# Interface mutations in a nanobody designed against archaeal ribosomal protein L38e

Target, the archaeal 50S ribosomal protein L38e: MEVEIKEVNIMPEEITDVEKFLEIAKTRASECRIKKSGEHVKIKLRTPSKLYTLKTDSAHAEEILKQIEIEHIEM

Starting nanobody (VHH): QVQLAETGGGLVQPGGARTLSCAASESISSMLAIGWYRQAPGKPRELVAEIYRSGRLNYGDSLKGRFTISRDNAANTVNLQMNNLAPEDTALYYCNAMLESYDYLVSYWGQGTQVTVSS

Here is the predicted structure of the unmutated complex.
């Protein structure tokens, strides 16, 4: 039973625009979580209104994360 | 699907300059990011420079402003001007492109071009 996986009334919004994702991380995000799955990495930004998710490969995930100042929490 | 071909590598003397070029099989103006990474023997691959679609630049921390990246949409190339080269710049330089594939970002890599700075 996996109750902690989803919050009521909040759906992840998938985003592919890296520059917008970085702006959200800088201006609105309170938490940055990382989930690695095989060759893919998901970076999740929690904001007051939405949970934003960017999915990419490990090389680009590393570079994106270097530009995110808030603490990175591995899942 | 995307093919990247690096040119411009070779042997160079310390203090010298060199321009690397990467030709892409798809339009670089549509890529989310395109740029250069490098890997020296025994070291992890590191970012040298990249250009986001908007034109925003991102340079690697260790380069101290000696390198300049630019793109030429008409020639469909991304170029790396390297100045004041030192032996520590010896590495295999890779072109990399980041594209959107529906719900995630995908990377394409070139085969790399060797830059060797004589000691």
């Amino acid at each position: 039973m996996e109750v902690e996986i989803k919050e009521v009334n909040i759906m992840p919004e998938e985003i592919t625009d890296v520059e917008k994702f970085l702006e959200i991380a800088k201006t609105r995000a309170s938490e940055c979580r990382i989930k690695k799955s095989g060759e893919h990495v998901k970076i999740k930004l929690r904001t007051p209104s939405k949970l934003y998710t960017l999915k990419t490969d490990s090389a680009h995930a590393e570079e994106i994360l270097k530009q995110i100042e808030i603490e990175h929490i591995e899942m | 699907q995307v093919q990247l071909a690096e040119t411009g590598g070779g042997l160079v003397q310390p203090g010298g300059a060199r321009t690397l070029s990467c030709a892409a099989s798809e339009s670089i103006s549509s890529m989310l990011a395109i740029g250069w990474y490098r890997q020296a023997p025994g070291k992890p691959r590191e970012l040298v420079a990249e250009i986001y679609r908007s034109g925003r630049l991102n340079y690697g921390d260790s380069l101290k402003g000696r390198f300049t990246i630019s793109r030429d949409n008409a020639a469909n190339t991304v170029n790396l001007q390297m100045n004041n080269l030192a032996p520590e710049d010896t590495a295999l330089y890779y072109c990399n492109a980041m594209l959107e594939s529906y719900d995630y970002l995908v990377s394409y890599w070139g085969q790399g071009t060797q830059v060797t700075v004589s000691s």

The site spanned target helices bearing Val18, Glu19, His60, Glu63 and Gln67, a strand including Leu54 to Asp57, and a loop containing Thr16. The binder's CDR2 faced Val18, Glu19 and Gln67, while its CDR3 met Thr16, the strand and His60. Residues are numbered sequentially along each chain, without an antibody numbering scheme.

All structures and binding effects described here were inferred by computation, and none was measured.

## 1. Y52N/N96Q

In the starting binder, Tyr52 of CDR2 lay against target Val18 and Glu19 and hydrogen-bonded to Gln67, while Asn96 of CDR3 hydrogen-bonded to target His60. The Y52N/N96Q mutant was predicted to bind more weakly and was dropped. It could not be placed reliably on the target. Losing the aromatic ring may have cost packing, but the two mutations were not separated.

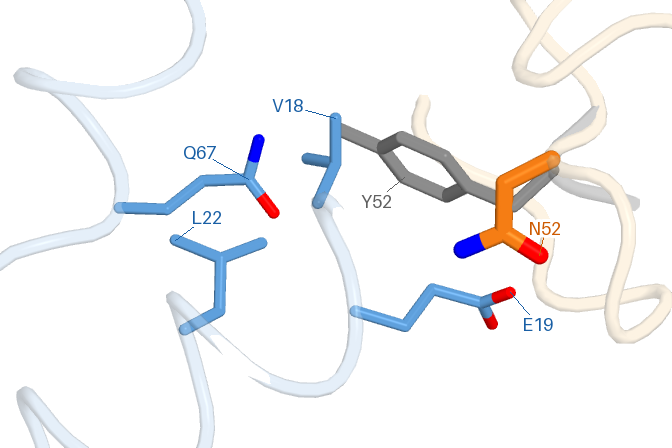
Y52N overlaid on the earlier pose, with the old side chain gray, the new one orange, and target Val18, Glu19, Leu22 and Gln67 blue. In every panel, a dashed line is a polar contact in that particular model; the text goes by what most predictions agree on, which may be fewer bonds.

## 2. Y102L/Y104L

Leucine replaced two CDR3 tyrosines: Tyr102, which grazed target Thr16, and Tyr104, which rested on target His40 and Lys55. Predicted binding was essentially unchanged, and the starting design was retained. Neither ring seemed indispensable, although the mutant's pose was too uncertain to interpret.

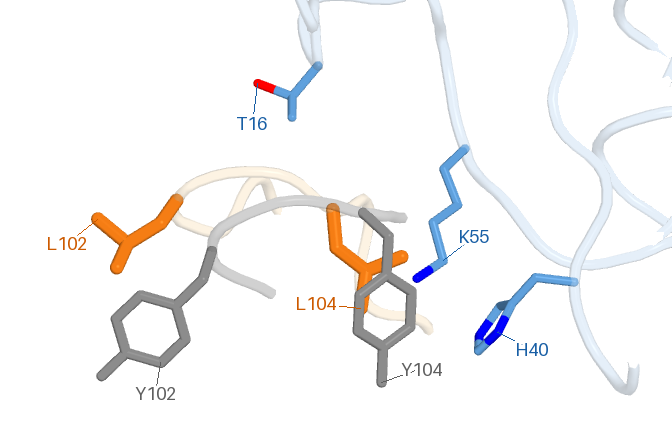
Y102L/Y104L with target Thr16, His40 and Lys55.

## 3. Y52L/A97V

Y52L put an aliphatic side chain where binder Tyr52 had met target Val18, Glu19 and Gln67, and A97V enlarged a CDR3 residue with no stable target contact. Predicted affinity was lower, and neither mutation was kept. No dependable pose emerged. Leucine's inability to hydrogen-bond to Gln67 may have mattered, though the valine could also have contributed.

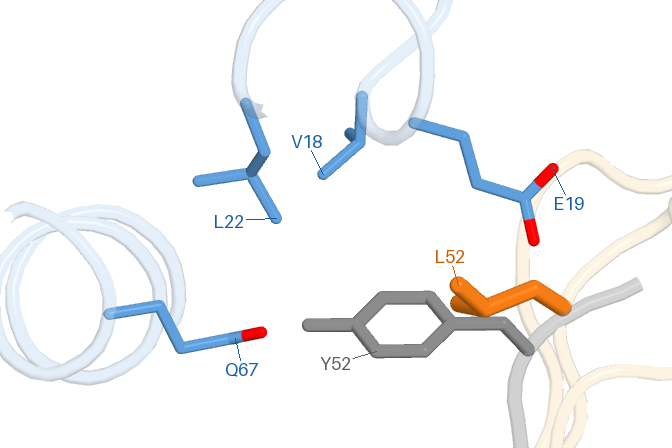
Y52L with target Val18, Glu19, Leu22 and Gln67.

## 4. R56W

Arg56 of CDR2, which hydrogen-bonded to target Gln67, became tryptophan. The predicted effect was negative, so arginine stayed. The mutant's contacts were unresolved, but a rigid indole probably could not reproduce the reach of arginine's flexible, polar side chain.

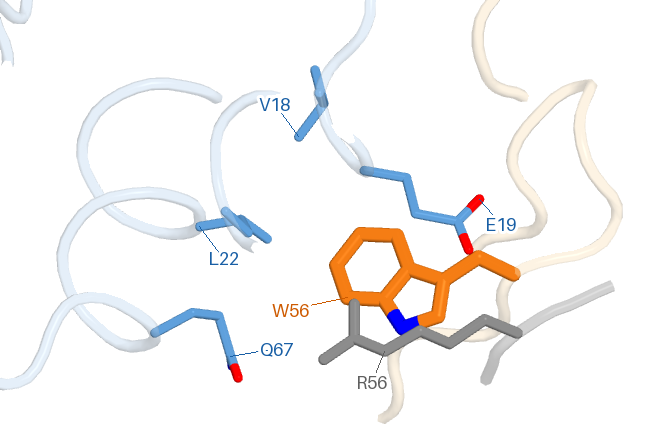
R56W with target Val18, Glu19, Leu22 and Gln67.

## 5. Y52F/R53K

Y52F removed the hydroxyl that linked binder Tyr52 to target Gln67, and R53K altered its CDR2 neighbour, which brushed target Glu19. This mutant was a poorer predicted binder and was set aside. Its placement was uncertain. The missing hydroxyl was a plausible cause, which this pair alone could not establish.

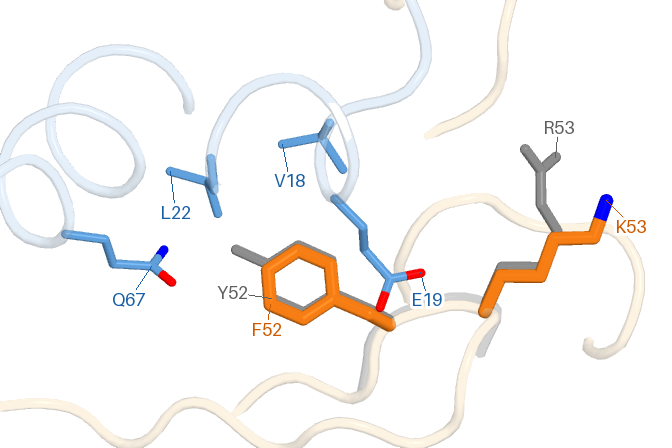
Y52F/R53K with target Val18, Glu19, Leu22 and Gln67.

## 6. M98L/Y104S

M98L/Y104S changed CDR3 at Met98, which lay against target His60, and Tyr104, which contacted target His40 and Lys55. Predicted affinity was much higher, making this the best design so far.

Leu98 still met His60, while Ser104 touched only Lys55. Elsewhere, binder Tyr37 lost contact with target Glu63, and binder Ser107 lost its hydrogen bond to His60, so the contacts did not explain the gain. The less flexible leucine, reduced bulk at position 104, or both may have helped the loop settle.

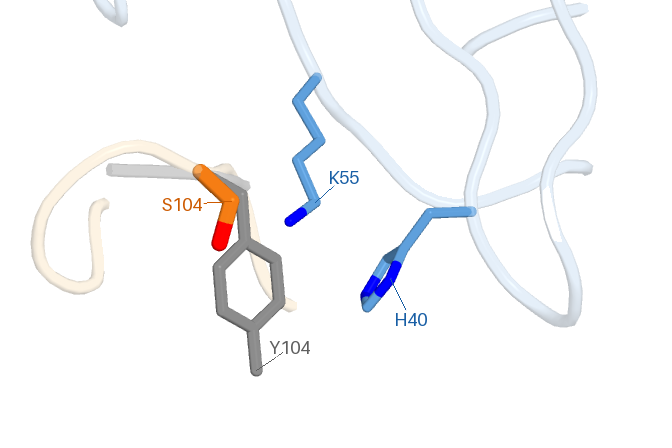
Y104S with target His40 and Lys55.

## 7. Y52Q

Binder Tyr52, still contacting target Val18, Glu19 and Gln67, was changed to glutamine. Predicted binding was greatly reduced relative to mutant 6, which remained in place. No reliable pose was obtained. Glutamine can form hydrogen bonds, but presumably could not supply the ring's broad packing surface.

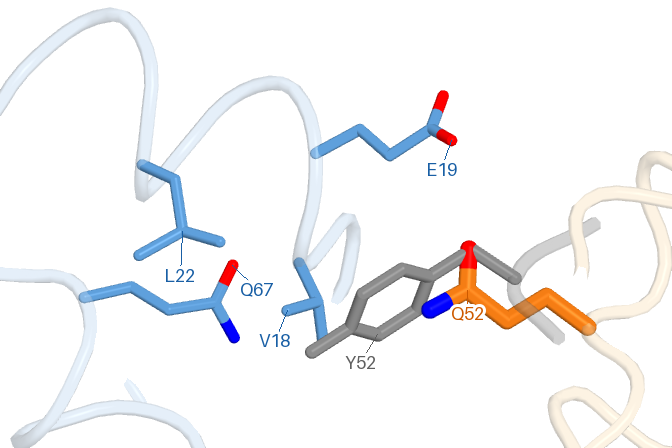
Y52Q with target Val18, Glu19, Leu22 and Gln67.

## 8. S54R/R56K

In CDR2, Ser54 hydrogen-bonded to target Glu19 through both backbone and side chain, while Arg56 now only skimmed target Glu19, Leu22 and Gln67. S54R/R56K left predicted affinity about the same and was not adopted.

Both new residues lay against Glu19 and bonded to it through their backbones. Binder Arg54 and Arg53 formed salt bridges with target Asp17, and binder Asn58 gained a hydrogen bond to target Glu63. The cost of stripping water from these polar groups may have offset their new interactions.

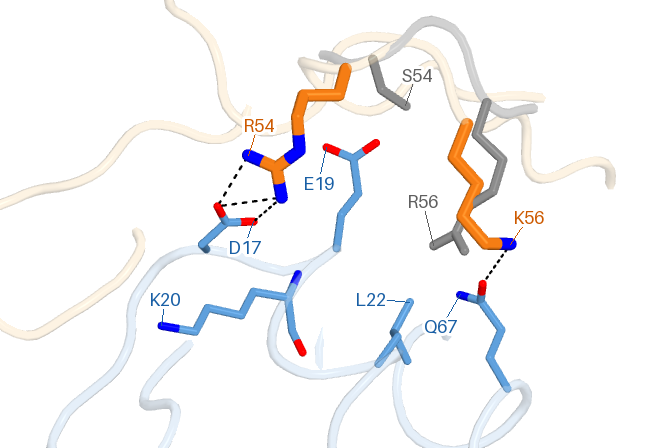
S54R/R56K with target Asp17, Glu19, Lys20, Leu22 and Gln67.

## 9. E50K/R56K

E50K reversed the charge of a CDR2 residue that lightly touched target His60 and Glu63, and R56K again altered the position near target Glu19, Leu22 and Gln67. The predicted effect was strongly negative, and mutant 6 stood. The complex could not be modelled with confidence. Because Lys56 had been tolerated alongside Arg54, the charge reversal was the likelier cause, though it was not tested alone.

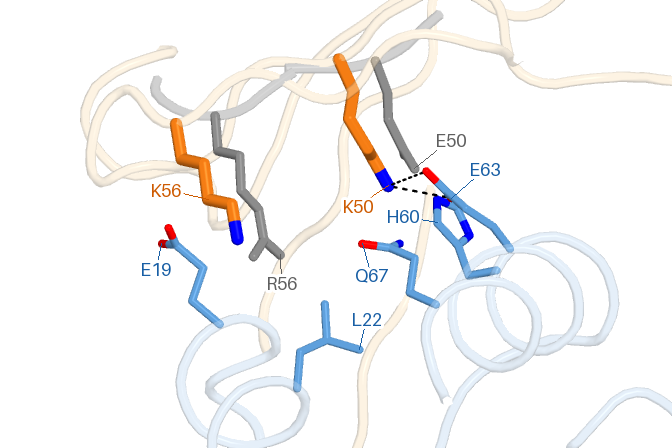
E50K/R56K with target Glu19, Leu22, His60, Glu63 and Gln67.

## 10. L98W

Leu98 of CDR3, which rested on target His60, became tryptophan. The mutant was predicted to bind far more weakly and was discarded. Its pose was unresolved, but a space that accepted methionine and leucine may have been too small for an indole.

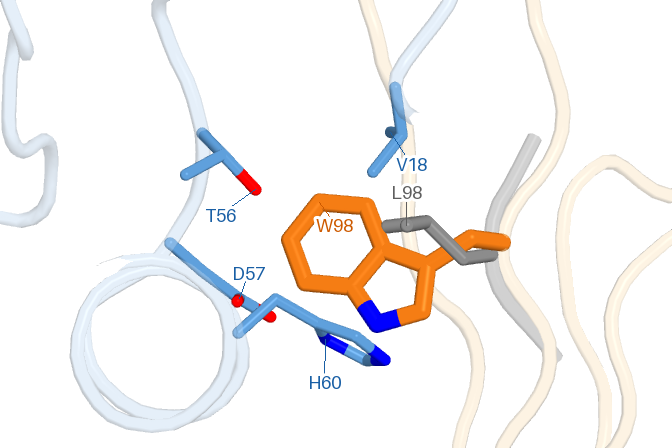
L98W overlaid on the earlier pose, with target Val18, Thr56, Asp57 and His60.

## 11. S54G/S104G

Glycine replaced binder Ser54, which hydrogen-bonded to target Glu19, and binder Ser104, which contacted target Lys55. Predicted binding was improved, and S54G/S104G became the best design so far.

Gly54 kept its backbone bond to Glu19, and the backbones of binder Gly55 and Arg56 joined in, with Arg56 also packing against that glutamate. Gly104 only grazed target Glu14 and Lys55, and binder Asp103 no longer sat close to the like-charged Glu14. Glycine's flexibility may have let CDR2 wrap around Glu19 and CDR3 escape repulsion, but neither mutation could be credited individually.

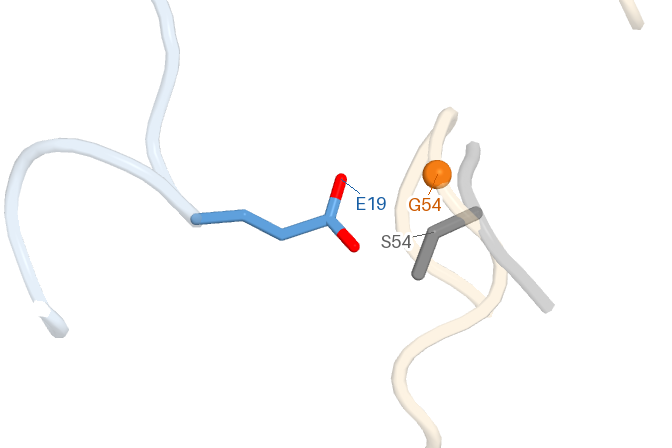
S54G with target Glu19.

## 12. R53K/D103N

Binder Arg53 and Asp103 now formed salt bridges with target Asp17 and Lys55, respectively. With R53K/D103N the predicted effect was roughly neutral, so mutant 11 was retained. Lys53 merely brushed target Glu19, and Asn103 hydrogen-bonded to Lys55. The salt bridges apparently added little net stability, as is common for ion pairs exposed to water.

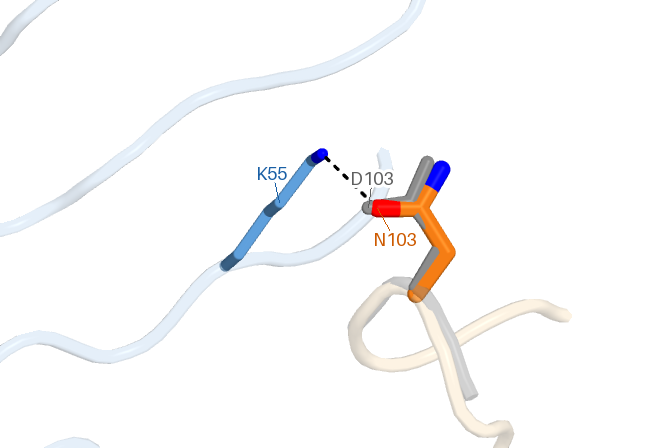
D103N with target Lys55.

## 13. Y52F

Y52F, this time alone, removed the hydroxyl from binder Tyr52, which lay on target Val18 and Glu19 and bonded to Gln67. Predicted affinity was much lower, and tyrosine was kept.

Phe52 preserved the packing but lost the hydrogen bond. Binder Gly55 and Asn58 also lost their bonds to target Glu19 and Glu63, respectively, and binder Arg56 lost its packing against target Leu22. The hydroxyl therefore appeared to help position much of CDR2.

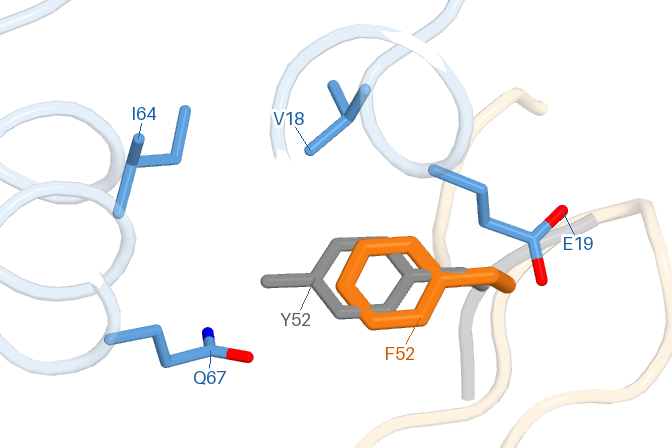
Y52F with target Val18, Glu19, Ile64 and Gln67.

## 14. L32V

Leu32 of CDR1, in marginal contact with target Thr16, was shortened to valine. The mutant was predicted to bind more tightly and became the best design so far. Val32 packed against target Val18, and binder Asp103 gained packing against target Lys55. The compact, branched side chain probably fitted the nonpolar surface at Val18 better.

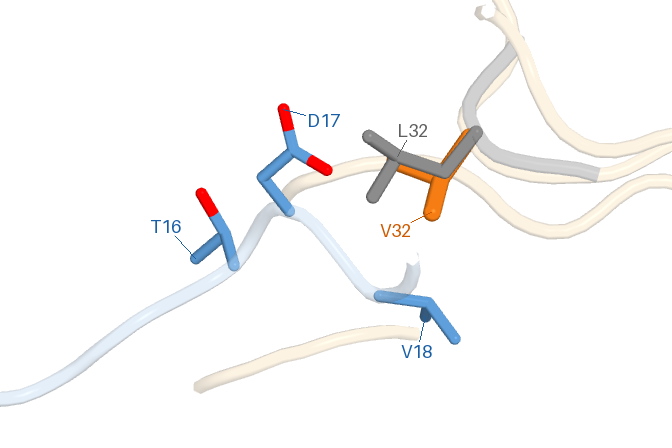
L32V with target Thr16, Asp17 and Val18.

## 15. N96E/L105V

In CDR3, Asn96 hydrogen-bonded to target His60, while Leu105 nestled among target Thr16, Leu54 and Thr56 and paired backbone to backbone with Lys55. N96E/L105V gave a far poorer predicted binder and was rejected. No trustworthy pose was found. Valine may have been too short, or glutamate's length and charge may have been unsuitable.

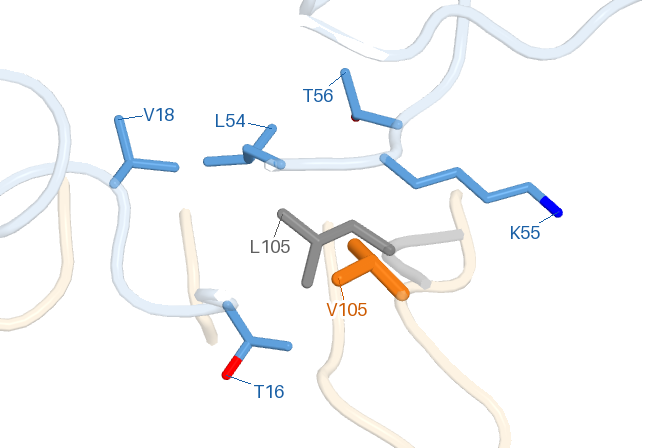
L105V overlaid on the earlier pose, with target Thr16, Val18, Leu54, Lys55 and Thr56.

## 16. Y52E/L105Y

Y52E placed an acid where the binder met target Val18, Glu19 and Gln67, and L105Y enlarged the residue lying against target Thr16, Leu54 and Thr56. Predicted binding was sharply reduced, leaving mutant 14 in place. The new contacts could not be assigned. Repulsion from Glu19, loss of the ring at position 52 and crowding at position 105 were all plausible.

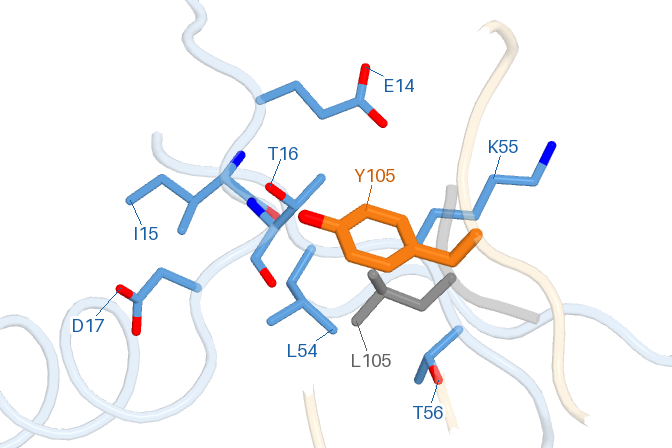
L105Y overlaid on the earlier pose, with target Thr16, Leu54, Lys55, Thr56 and nearby residues.

## 17. N96T/D103H

N96T/D103H replaced binder Asn96, bonded to target His60, and binder Asp103, packed against and salt-bridged to target Lys55. The predicted effect was negative, and the pair was not kept.

Thr96 both bonded to and packed against His60, and the His103 backbone bonded to Lys55. Framework Tyr37 gained contacts with target Ala59 and Glu63, as did framework Trp109 with Ala59. However, the salt bridge disappeared, along with the backbone pairing between binder Leu105 and Lys55. Since mutant 12 had tolerated losing that bridge, the lost pairing may have mattered more.

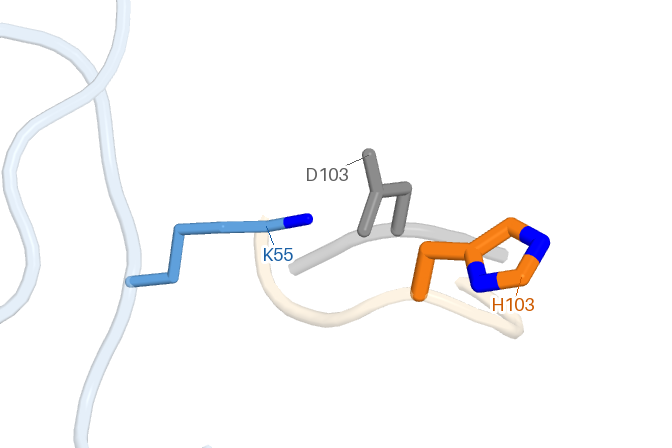
D103H with target Lys55.

## 18. R56M

Binder Arg56 now lay against target Glu19 and Leu22, bonding to Glu19 through its backbone and also to Gln67. With R56M, predicted affinity was far lower, and arginine was retained. The pose was uncertain, but methionine, although long and flexible, lacks the charged hydrogen-bond donor that probably suited this surface.

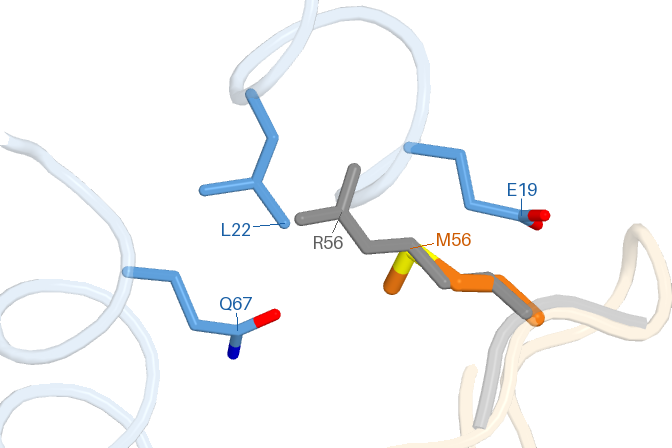
R56M overlaid on the earlier pose, with target Glu19, Leu22 and Gln67.

## Final design and target preferences

Mutant 14 was the best overall. It differed from the start by L32V/S54G/M98L/Y104G, was predicted to bind far more tightly, and had a confidently modelled interface.

Final sequence: QVQLAETGGGLVQPGGARTLSCAASESISSMVAIGWYRQAPGKPRELVAEIYRGGRLNYGDSLKGRFTISRDNAANTVNLQMNNLAPEDTALYYCNALLESYDGLVSYWGQGTQVTVSS

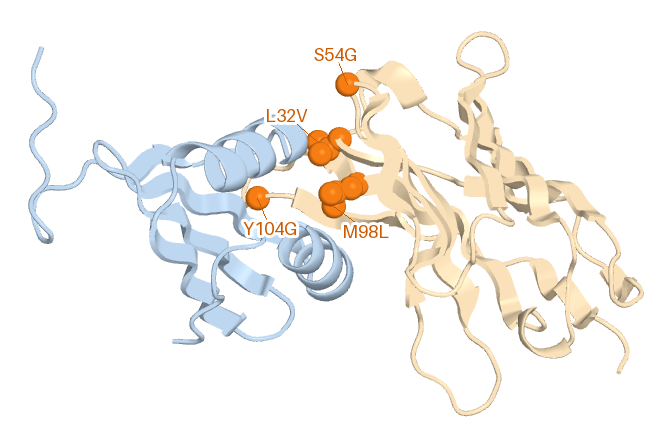
The final complex, with the target pale blue, the binder pale orange and side chains that differ from the start as orange spheres.

In CDR2, the predictions favoured tyrosine at position 52, with its ring on target Val18 and Glu19 and its hydroxyl at Gln67. They also favoured a long, basic residue at 56 and a backbone able to bond to Glu19, as seen with Gly54. In CDR1, a compact valine at 32 suited target Val18.

In CDR3, the favoured arrangement placed Asn96 and a medium-sized hydrophobic residue at 98 against target His60, with Leu105 packed and backbone-paired along the target strand. Small residues at 104 accompanied predicted gains, always alongside another mutation. Binder Glu100 bonded to target Thr16, and binder Ser107 to target Asp57 and His60, but neither was varied.

The predictions disfavoured every tested replacement of binder Tyr52, tryptophan or methionine at 56, and tryptophan at 98. On the weaker evidence of paired mutations, they also disfavoured lysine at 50 and changes at 96 or 105. Extra salt bridges to target Asp17 brought no evident predicted benefit.